# Antibody substitutions against an EthD domain-containing protein

The target is an EthD domain-containing protein from Ceratocystidaceae.

Target sequence: MSGTGTFSVSFTYVNDPKASFDLDYYLKTHMPLVESKWKEFGLLGYKVVQYDTSDPDNQPPLRVVCISTWKDEASWKNAFAQSCTAAILDDVPNFSSIPVKPYTGIFY

Starting antibody Fv, numbered sequentially along each chain: VH: EVQLVESGGSVVQPGRALRLSCAASGILIGVLRLYWVRQAPGKGLEWLGVIIKIFDDTYYADSVKGRFTISRDNSKNTLYLQMNSLRIEDTAVYYCAKLISGEVPPRGNNSVWGQGTTVTVSS VL: QSVLTQPRSVSGSPGQSVTISCTGTSSDAIIGNDVSWYQQHPGKAPKFMIYDDSKRASGVPDRFSGSKSGNTASLIISGLQAEDEADYYCSSIISLSPLVFGGGTQLTVL

Modelled complex:
Amino acid sequence: MSGTGTFSVSFTYVNDPKASFDLDYYLKTHMPLVESKWKEFGLLGYKVVQYDTSDPDNQPPLRVVCISTWKDEASWKNAFAQSCTAAILDDVPNFSSIPVKPYTGIFY
Amino acid sequence: EVQLVESGGSVVQPGRALRLSCAASGILIGVLRLYWVRQAPGKGLEWLGVIIKIFDDTYYADSVKGRFTISRDNSKNTLYLQMNSLRIEDTAVYYCAKLISGEVPPRGNNSVWGQGTTVTVSS
Amino acid sequence: QSVLTQPRSVSGSPGQSVTISCTGTSSDAIIGNDVSWYQQHPGKAPKFMIYDDSKRASGVPDRFSGSKSGNTASLIISGLQAEDEADYYCSSIISLSPLVFGGGTQLTVL
Repeated sequence: MSGTGTFSVSFTYVNDPKASFDLDYYLKTHMPLVESKWKEFGLLGYKVVQYDTSDPDNQPPLRVVCISTWKDEASWKNAFAQSCTAAILDDVPNFSSIPVKPYTGIFY
Repeated sequence: EVQLVESGGSVVQPGRALRLSCAASGILIGVLRLYWVRQAPGKGLEWLGVIIKIFDDTYYADSVKGRFTISRDNSKNTLYLQMNSLRIEDTAVYYCAKLISGEVPPRGNNSVWGQGTTVTVSS
Repeated sequence: QSVLTQPRSVSGSPGQSVTISCTGTSSDAIIGNDVSWYQQHPGKAPKFMIYDDSKRASGVPDRFSGSKSGNTASLIISGLQAEDEADYYCSSIISLSPLVFGGGTQLTVL
């Protein structure tokens, strides 16, 4: 029932050894900001994954991913076009030295 | 600290093309949402366009739409403004700017303007 | 035609206070959107002064303040100094793509 066919946007941050990523700020400040701005435009929820980088022989290509769930693709596009999205995008330098890379998808 | 430096301004004839550059330092250009803004002599600030880096979407003011194109080169950490079919009224100082939304926490993440580059279109 | 309207000029004497207004021509130009203020001296690039309607940018003296009421934003400069003589612009982000500037206000200090 839930999940299958649901629209998703994953916000990814690559595992670059020269990059910095402040996970505490991301969880306590950035994601509450995101939710406060996009909830009214169809953001249903999100999960944040921090990948295990402790094994030098098994380094993941991504450090952090936020997997977001949306009412539909039209809602996502409408939310992204809102003036409030500027605050979300302009907050990225406060926790990440590398750009966010988004990927859209469908849950199965 | 983030710095933006424009270059490429010159004197050109109407109908010609010109490409402006905005070199960024202190941060990867892909982390920033960046604007081009111009100011004609004795006039106010005029928004020209923005690149929204997450999807490389570009948006333009009606006055330049179809004539100006914003692009970037991540390997050079540089934003470009390609100006085609230049007109006398395009004469201005051109600024590259990081103009932040006001709800961003003030962890040193300030709006930044370049010093500008002058384009003069005259016959 | 500007979406944001500012007075063409204002003036004040050293030590006085002045207010520069920025009013939207439609209700959605200011209400619900953040407003920023920029100072520009002749021949210089604009300088970031106020963001989020009322917050001072780093390094801006506390005699600069901002407010918003309804569809009007205000820049208040108290304790005027000669160096405050400049052009002042408001801006608003109406959607992700368009940034709108007011027409600018020339401040003259006696």

Every structure and binding outcome here is computed, and none is measured.

## Heavy-chain loops and light CDR3

With the starting design as the baseline, changing heavy arginine 33 to histidine and heavy phenylalanine 55 to lysine sharply lowers predicted affinity. Heavy Arg33 forms a salt bridge with target Asp90, while heavy Phe55 packs against target Trp76, Phe80 and Pro102. The variant has no reliable pose, plausibly because histidine is shorter and mostly neutral, and lysine brings charge to a hydrophobic patch.

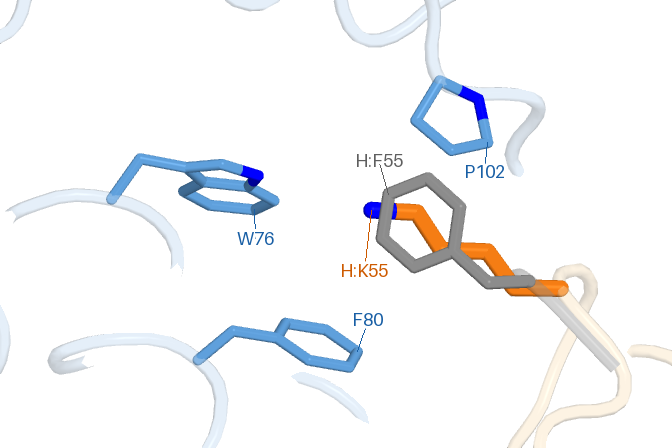
Heavy phenylalanine 55 to lysine, overlaid on the earlier pose near target Trp76, Phe80 and Pro102, with the old side chain gray, the new orange and the target blue. Here and below, any dashes link polar atoms that lie close in one sampled model; the text follows the consensus of the predictions, so the two can differ.

When heavy proline 106 to arginine is introduced, predicted binding improves. The proline has no steady contact, and the arginine only grazes target Asn94, so the contacts explain little. This variant becomes the baseline.

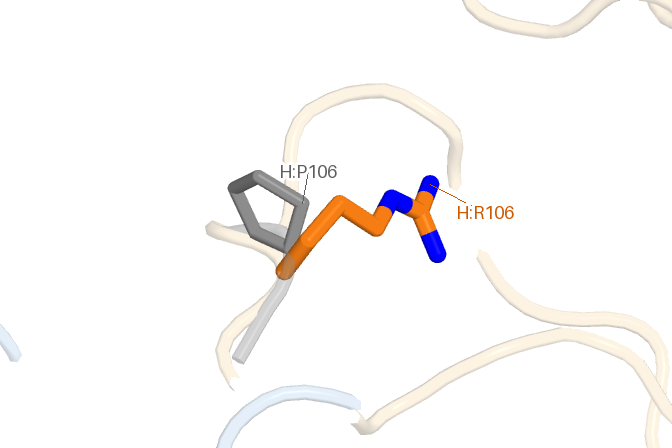
Heavy proline 106 to arginine, with no target residue close enough to draw.

Combining heavy valine 31 to tyrosine, heavy lysine 53 to arginine, light isoleucine 93 to asparagine and light isoleucine 94 to serine makes the modelled interaction suffer badly. In the baseline, heavy Val31 nestles against target Val92, Pro93, Ile98 and Pro99, and heavy Lys53 hydrogen-bonds to the target's Leu89 backbone. Light Ile93 rests on target Ala86, and light Ile94 skims target Ser83. No convincing pose remains, perhaps through crowding or lost nonpolar contact.

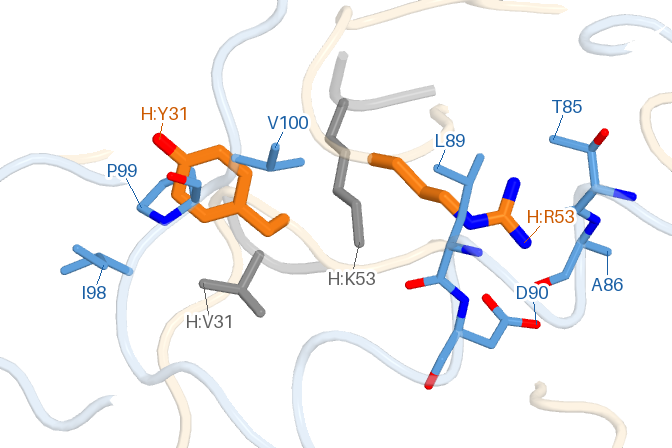
Heavy valine 31 to tyrosine and lysine 53 to arginine, overlaid on the earlier pose near target Leu89, Ile98 and Pro99.

Changing heavy isoleucine 27 to alanine, leucine 28 to phenylalanine and isoleucine 52 to arginine greatly lowers predicted affinity. The original residues cover target Pro93, Ile98 and Phe80, respectively, and the variant's placement is uncertain. Alanine offers less surface and arginine adds charge at a nonpolar contact, so either could contribute.

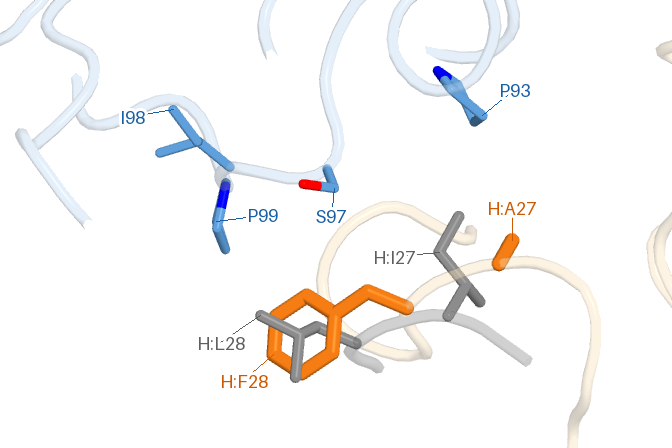
Heavy leucine 28 to phenylalanine and isoleucine 27 to alanine, near target Pro93, Ile98 and Pro99.

When heavy leucine 99 to tyrosine is introduced alone, predicted binding is much weakened. The leucine hardly reaches target Asp90, yet the variant has no dependable pose. That contact doesn't explain the loss, though a bulky ring might disturb the base of heavy CDR3.

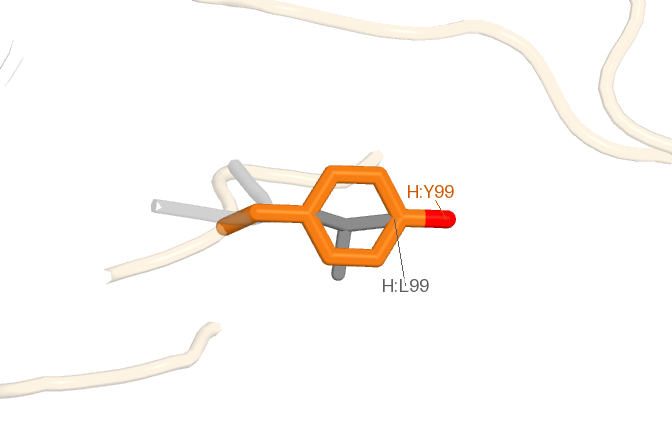
Heavy leucine 99 to tyrosine, overlaid on the earlier pose, with no target residue near enough to show.

With heavy lysine 53 to serine and light serine 95 to alanine, the modelled interaction benefits. Heavy Ser53 gives up the lysine's hydrogen bond and packing at target Leu89, while light Ala95 merely brushes target Ser83. Neighboring residues also lose some packing, so the contacts don't account for the gain. Both substitutions carry forward.

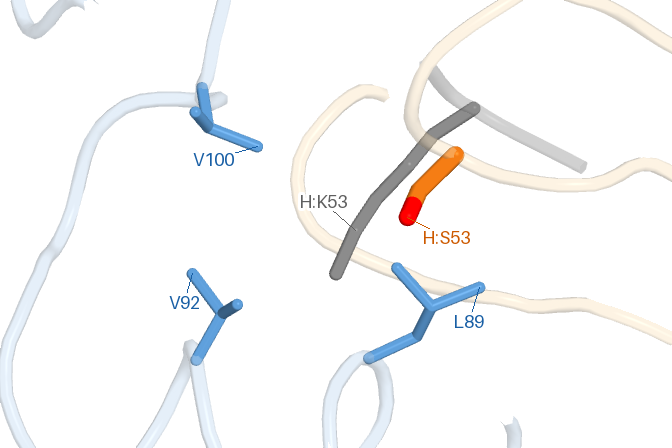
Heavy lysine 53 to serine, near target Leu89, Val92 and Val100.

## Around the target's Asp90 and Pro99

Changing heavy isoleucine 100 to arginine, heavy valine 104 to serine and light isoleucine 94 to tyrosine steeply lowers predicted affinity. Heavy Arg100 loses the isoleucine's packing on target Asp90 without forming a salt bridge. Heavy Ser104 gives up the valine's fit against target Ala87, Asp90 and Asp91, and light position 94 stays peripheral. Poorer coverage of this helix is a likely cause.

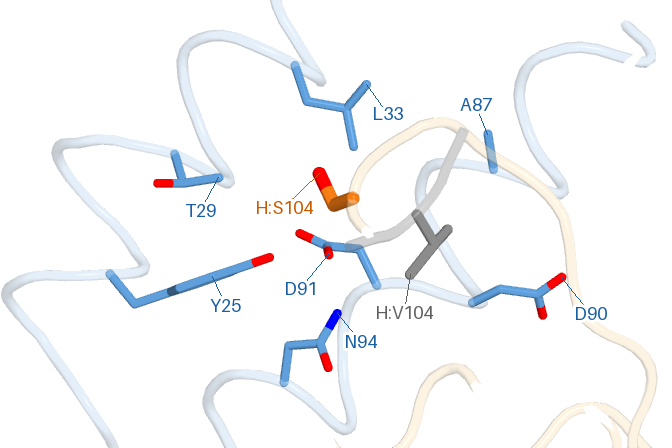
Heavy valine 104 to serine, near target Ala87, Asp90, Asp91 and Asn94.

When heavy isoleucine 54 to methionine and asparagine 109 to threonine are introduced, predicted binding is severely weakened. Heavy Ile54 fits among target Phe11, Phe80, Leu89, Val100 and Pro102, whereas methionine retains only Val100. Heavy Thr109 loses the asparagine's hydrogen bonds to target Asn94 and the Asp90 backbone. Either loss could matter, and being hydrophobic seems insufficient to fill this pocket.

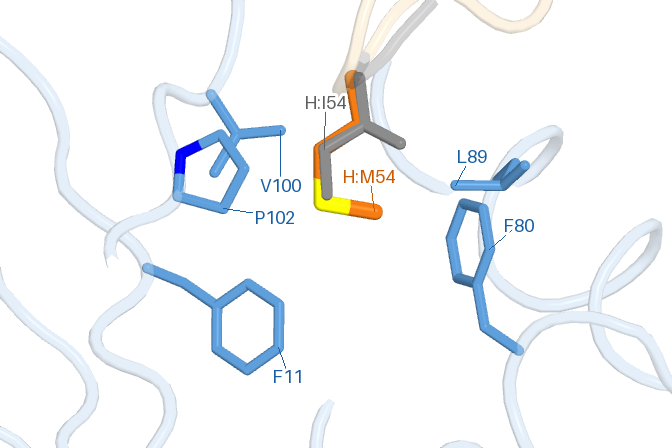
Heavy isoleucine 54 to methionine, among target Phe11, Phe80, Leu89, Val100 and Pro102.

With heavy leucine 28 to phenylalanine alone, the modelled interaction is essentially unaffected. Packing shifts from target Ile98 to Pro99, trading one nonpolar contact for another. This suggests that the other substitutions drove the earlier loss involving heavy Phe28. The baseline keeps leucine.

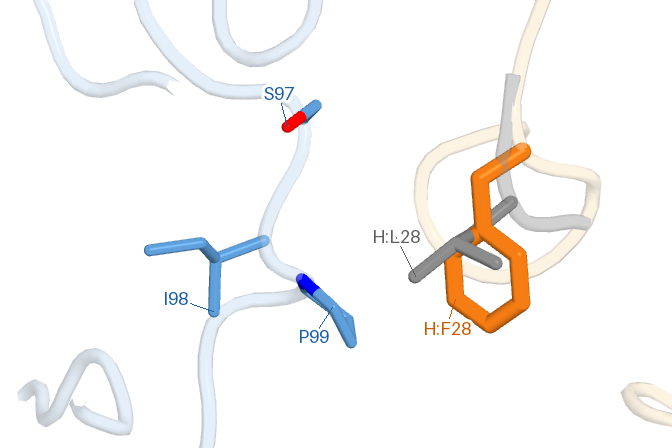
Heavy leucine 28 to phenylalanine, beside target Ser97, Ile98 and Pro99.

Changing heavy glycine 30 to proline, isoleucine 54 to glutamate and leucine 99 to tyrosine drastically lowers predicted affinity. Heavy Pro30 makes firmer contact with target Pro99, but heavy Glu54 also lies there, abandoning a pocket where burying charge would probably be costly. Heavy Tyr99 only grazes target Asp90, and since it is damaging alone, glutamate can't take all the blame.

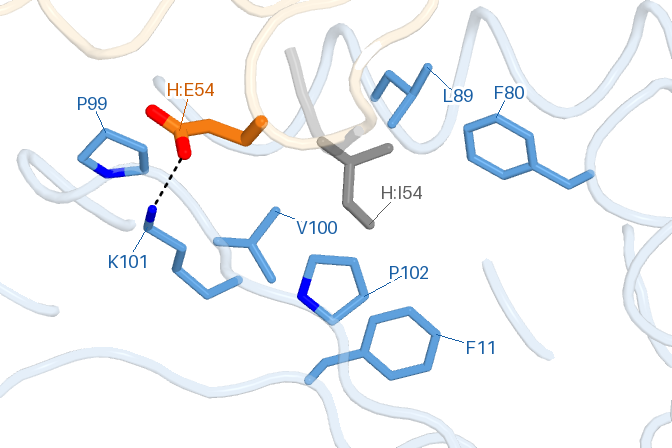
Heavy isoleucine 54 to glutamate, near target Phe80, Leu89, Pro99 and Pro102.

When heavy valine 31 to leucine, heavy isoleucine 54 to valine, light isoleucine 93 to leucine and light leucine 96 to isoleucine are introduced, predicted binding improves. Heavy Leu31 keeps target Ile98 and Pro99, exchanging Val92 and Pro93 for Ser97. Heavy Val54 still holds target Phe80, Leu89 and Pro102. Light Leu93 moves from target Ala86 to Ser83, and light Ile96 trades target Phe80 for packing and a backbone hydrogen bond at Ala81. These modest changes of shape may refine the fit, and they enter the baseline together.

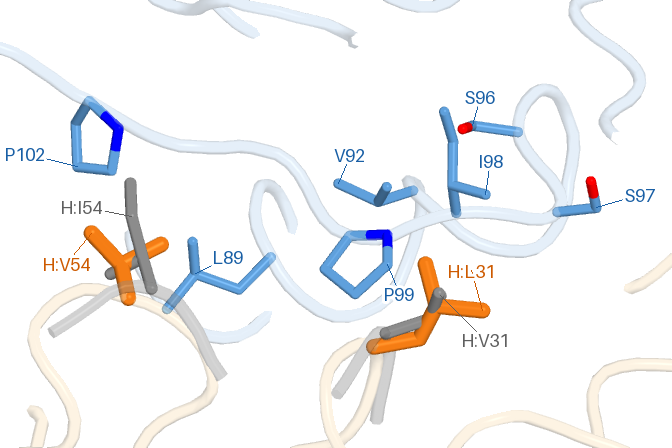
Heavy valine 31 to leucine and isoleucine 54 to valine, near target Leu89, Ser97, Ile98, Pro99 and Pro102.

With heavy leucine 31 to arginine and arginine 33 to phenylalanine, the modelled interaction suffers greatly. No trustworthy pose emerges. Charge replaces the leucine beside target Ile98 and Pro99, while phenylalanine cannot form the salt bridge to target Asp90. Both sites plausibly receive mismatched chemistry.

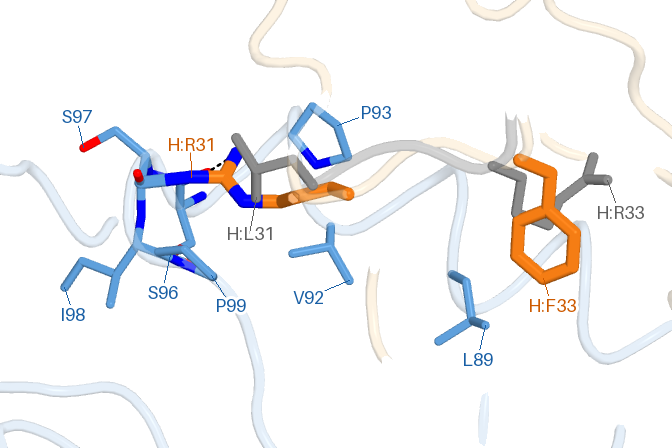
Heavy leucine 31 to arginine and arginine 33 to phenylalanine, near target Leu89, Pro93, Ile98 and Pro99.

## The target's helical face, from Phe80 to Asn94

Changing heavy leucine 32 to serine, heavy glycine 102 to phenylalanine, heavy asparagine 109 to aspartate and light isoleucine 96 to glutamate sharply lowers predicted affinity. Heavy Leu32 and Gly102 only skim the target. Heavy Asn109, however, hydrogen-bonds to target Asp90 and Asn94, and light Ile96 covers target Ala81, Thr85 and Ala86. The variant cannot be placed reliably, perhaps because the added carboxylates clash with an already acidic helix.

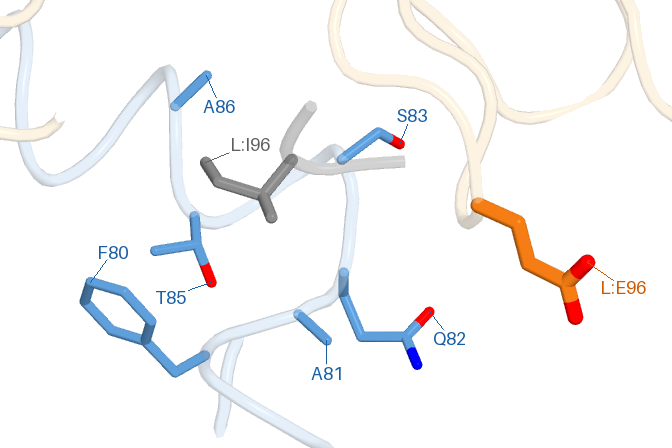
Light isoleucine 96 to glutamate, overlaid on the earlier pose near target Ala81, Thr85 and Ala86.

When heavy isoleucine 52 to leucine, serine 101 to alanine and arginine 107 to proline are introduced, predicted binding improves. Heavy Leu52 stays on target Phe80. Heavy Ala101 preserves packing on target Ala86 and the hydrogen bond to Asp90, which uses the binder's backbone and needs no hydroxyl. Heavy Pro107 loses the arginine's contacts with target Tyr25 and Asn94 and its salt bridge to Asp22, while heavy Arg106 now packs on target Asn94. The source of the gain is unclear, and all three carry forward.

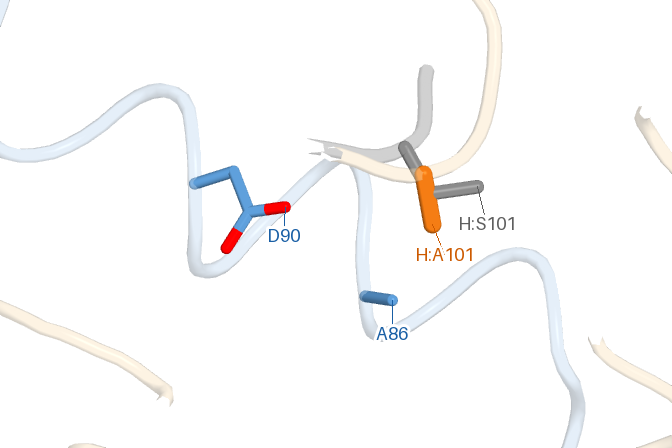
Heavy serine 101 to alanine, beside target Ala86 and Asp90.

With heavy leucine 52 to valine, the modelled interaction suffers. Both side chains touch target Phe80, but the shorter valine probably covers the ring less fully. Leucine stays.

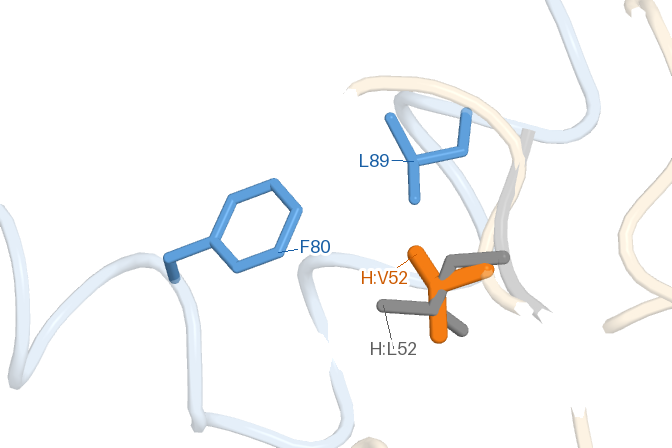
Heavy leucine 52 to valine, near target Phe80 and Leu89.

Changing heavy glycine 108 to histidine and light aspartate 28 to leucine keeps predicted affinity about at baseline. Heavy His108 gains packing on target Pro93 and Asn94 and a backbone hydrogen bond to Asn94, while light position 28 still has no steady contact. Heavy Ala101 loses its hydrogen bond and heavy Arg106 its packing, so gains and losses may cancel. Neither substitution is kept.

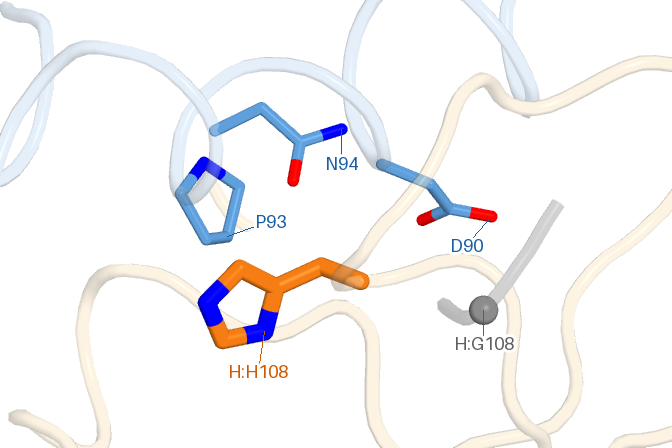
Heavy glycine 108 to histidine, with the old binder overlaid on the new pose near target Asp90, Pro93 and Asn94.

## The whole interface

The best design is the baseline that acquires heavy Leu52, Ala101 and Pro107. It also carries heavy Leu31, Ser53, Val54 and Arg106, and light Leu93, Ala95 and Ile96. It is predicted to bind far better than the start, with a confidently modelled interface.

Final sequence: VH: EVQLVESGGSVVQPGRALRLSCAASGILIGLLRLYWVRQAPGKGLEWLGVILSVFDDTYYADSVKGRFTISRDNSKNTLYLQMNSLRIEDTAVYYCAKLIAGEVPRPGNNSVWGQGTTVTVSS VL: QSVLTQPRSVSGSPGQSVTISCTGTSSDAIIGNDVSWYQQHPGKAPKFMIYDDSKRASGVPDRFSGSKSGNTASLIISGLQAEDEADYYCSSLIAISPLVFGGGTQLTVL

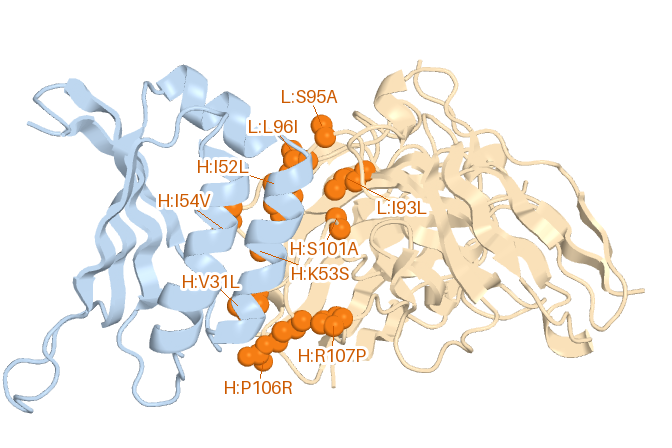
The final complex, with the target pale blue, the binder pale orange and side chains that differ from the start as orange spheres.

The predictions favor well-fitted hydrophobic side chains over most of this site. Heavy Leu52, Val54 and Phe55 cover the target's patch of Trp76, Phe80, Leu89 and Pro102. Heavy Ile27, Leu28 and Leu31 cover target Pro93, Ile98 and Pro99, with room for an aromatic ring at heavy position 28. Light Leu93 and Ile96 supply aliphatic contacts between target Ala81 and Ala86.

At target Asp90, the favored arrangement is a salt bridge from heavy Arg33 and a backbone hydrogen bond from a small residue at heavy position 101. Arginine is also preferred over proline at heavy position 106, near target Tyr25 and Asn94.

The clearest things to avoid, each computed in isolation, are tyrosine at heavy position 99 and valine at heavy position 52. On the less direct evidence of combined substitutions, the predictions also disfavor replacing heavy Arg33 or Asn109, and putting charge at the nonpolar contacts of heavy positions 31, 52, 54 and 55 or light position 96.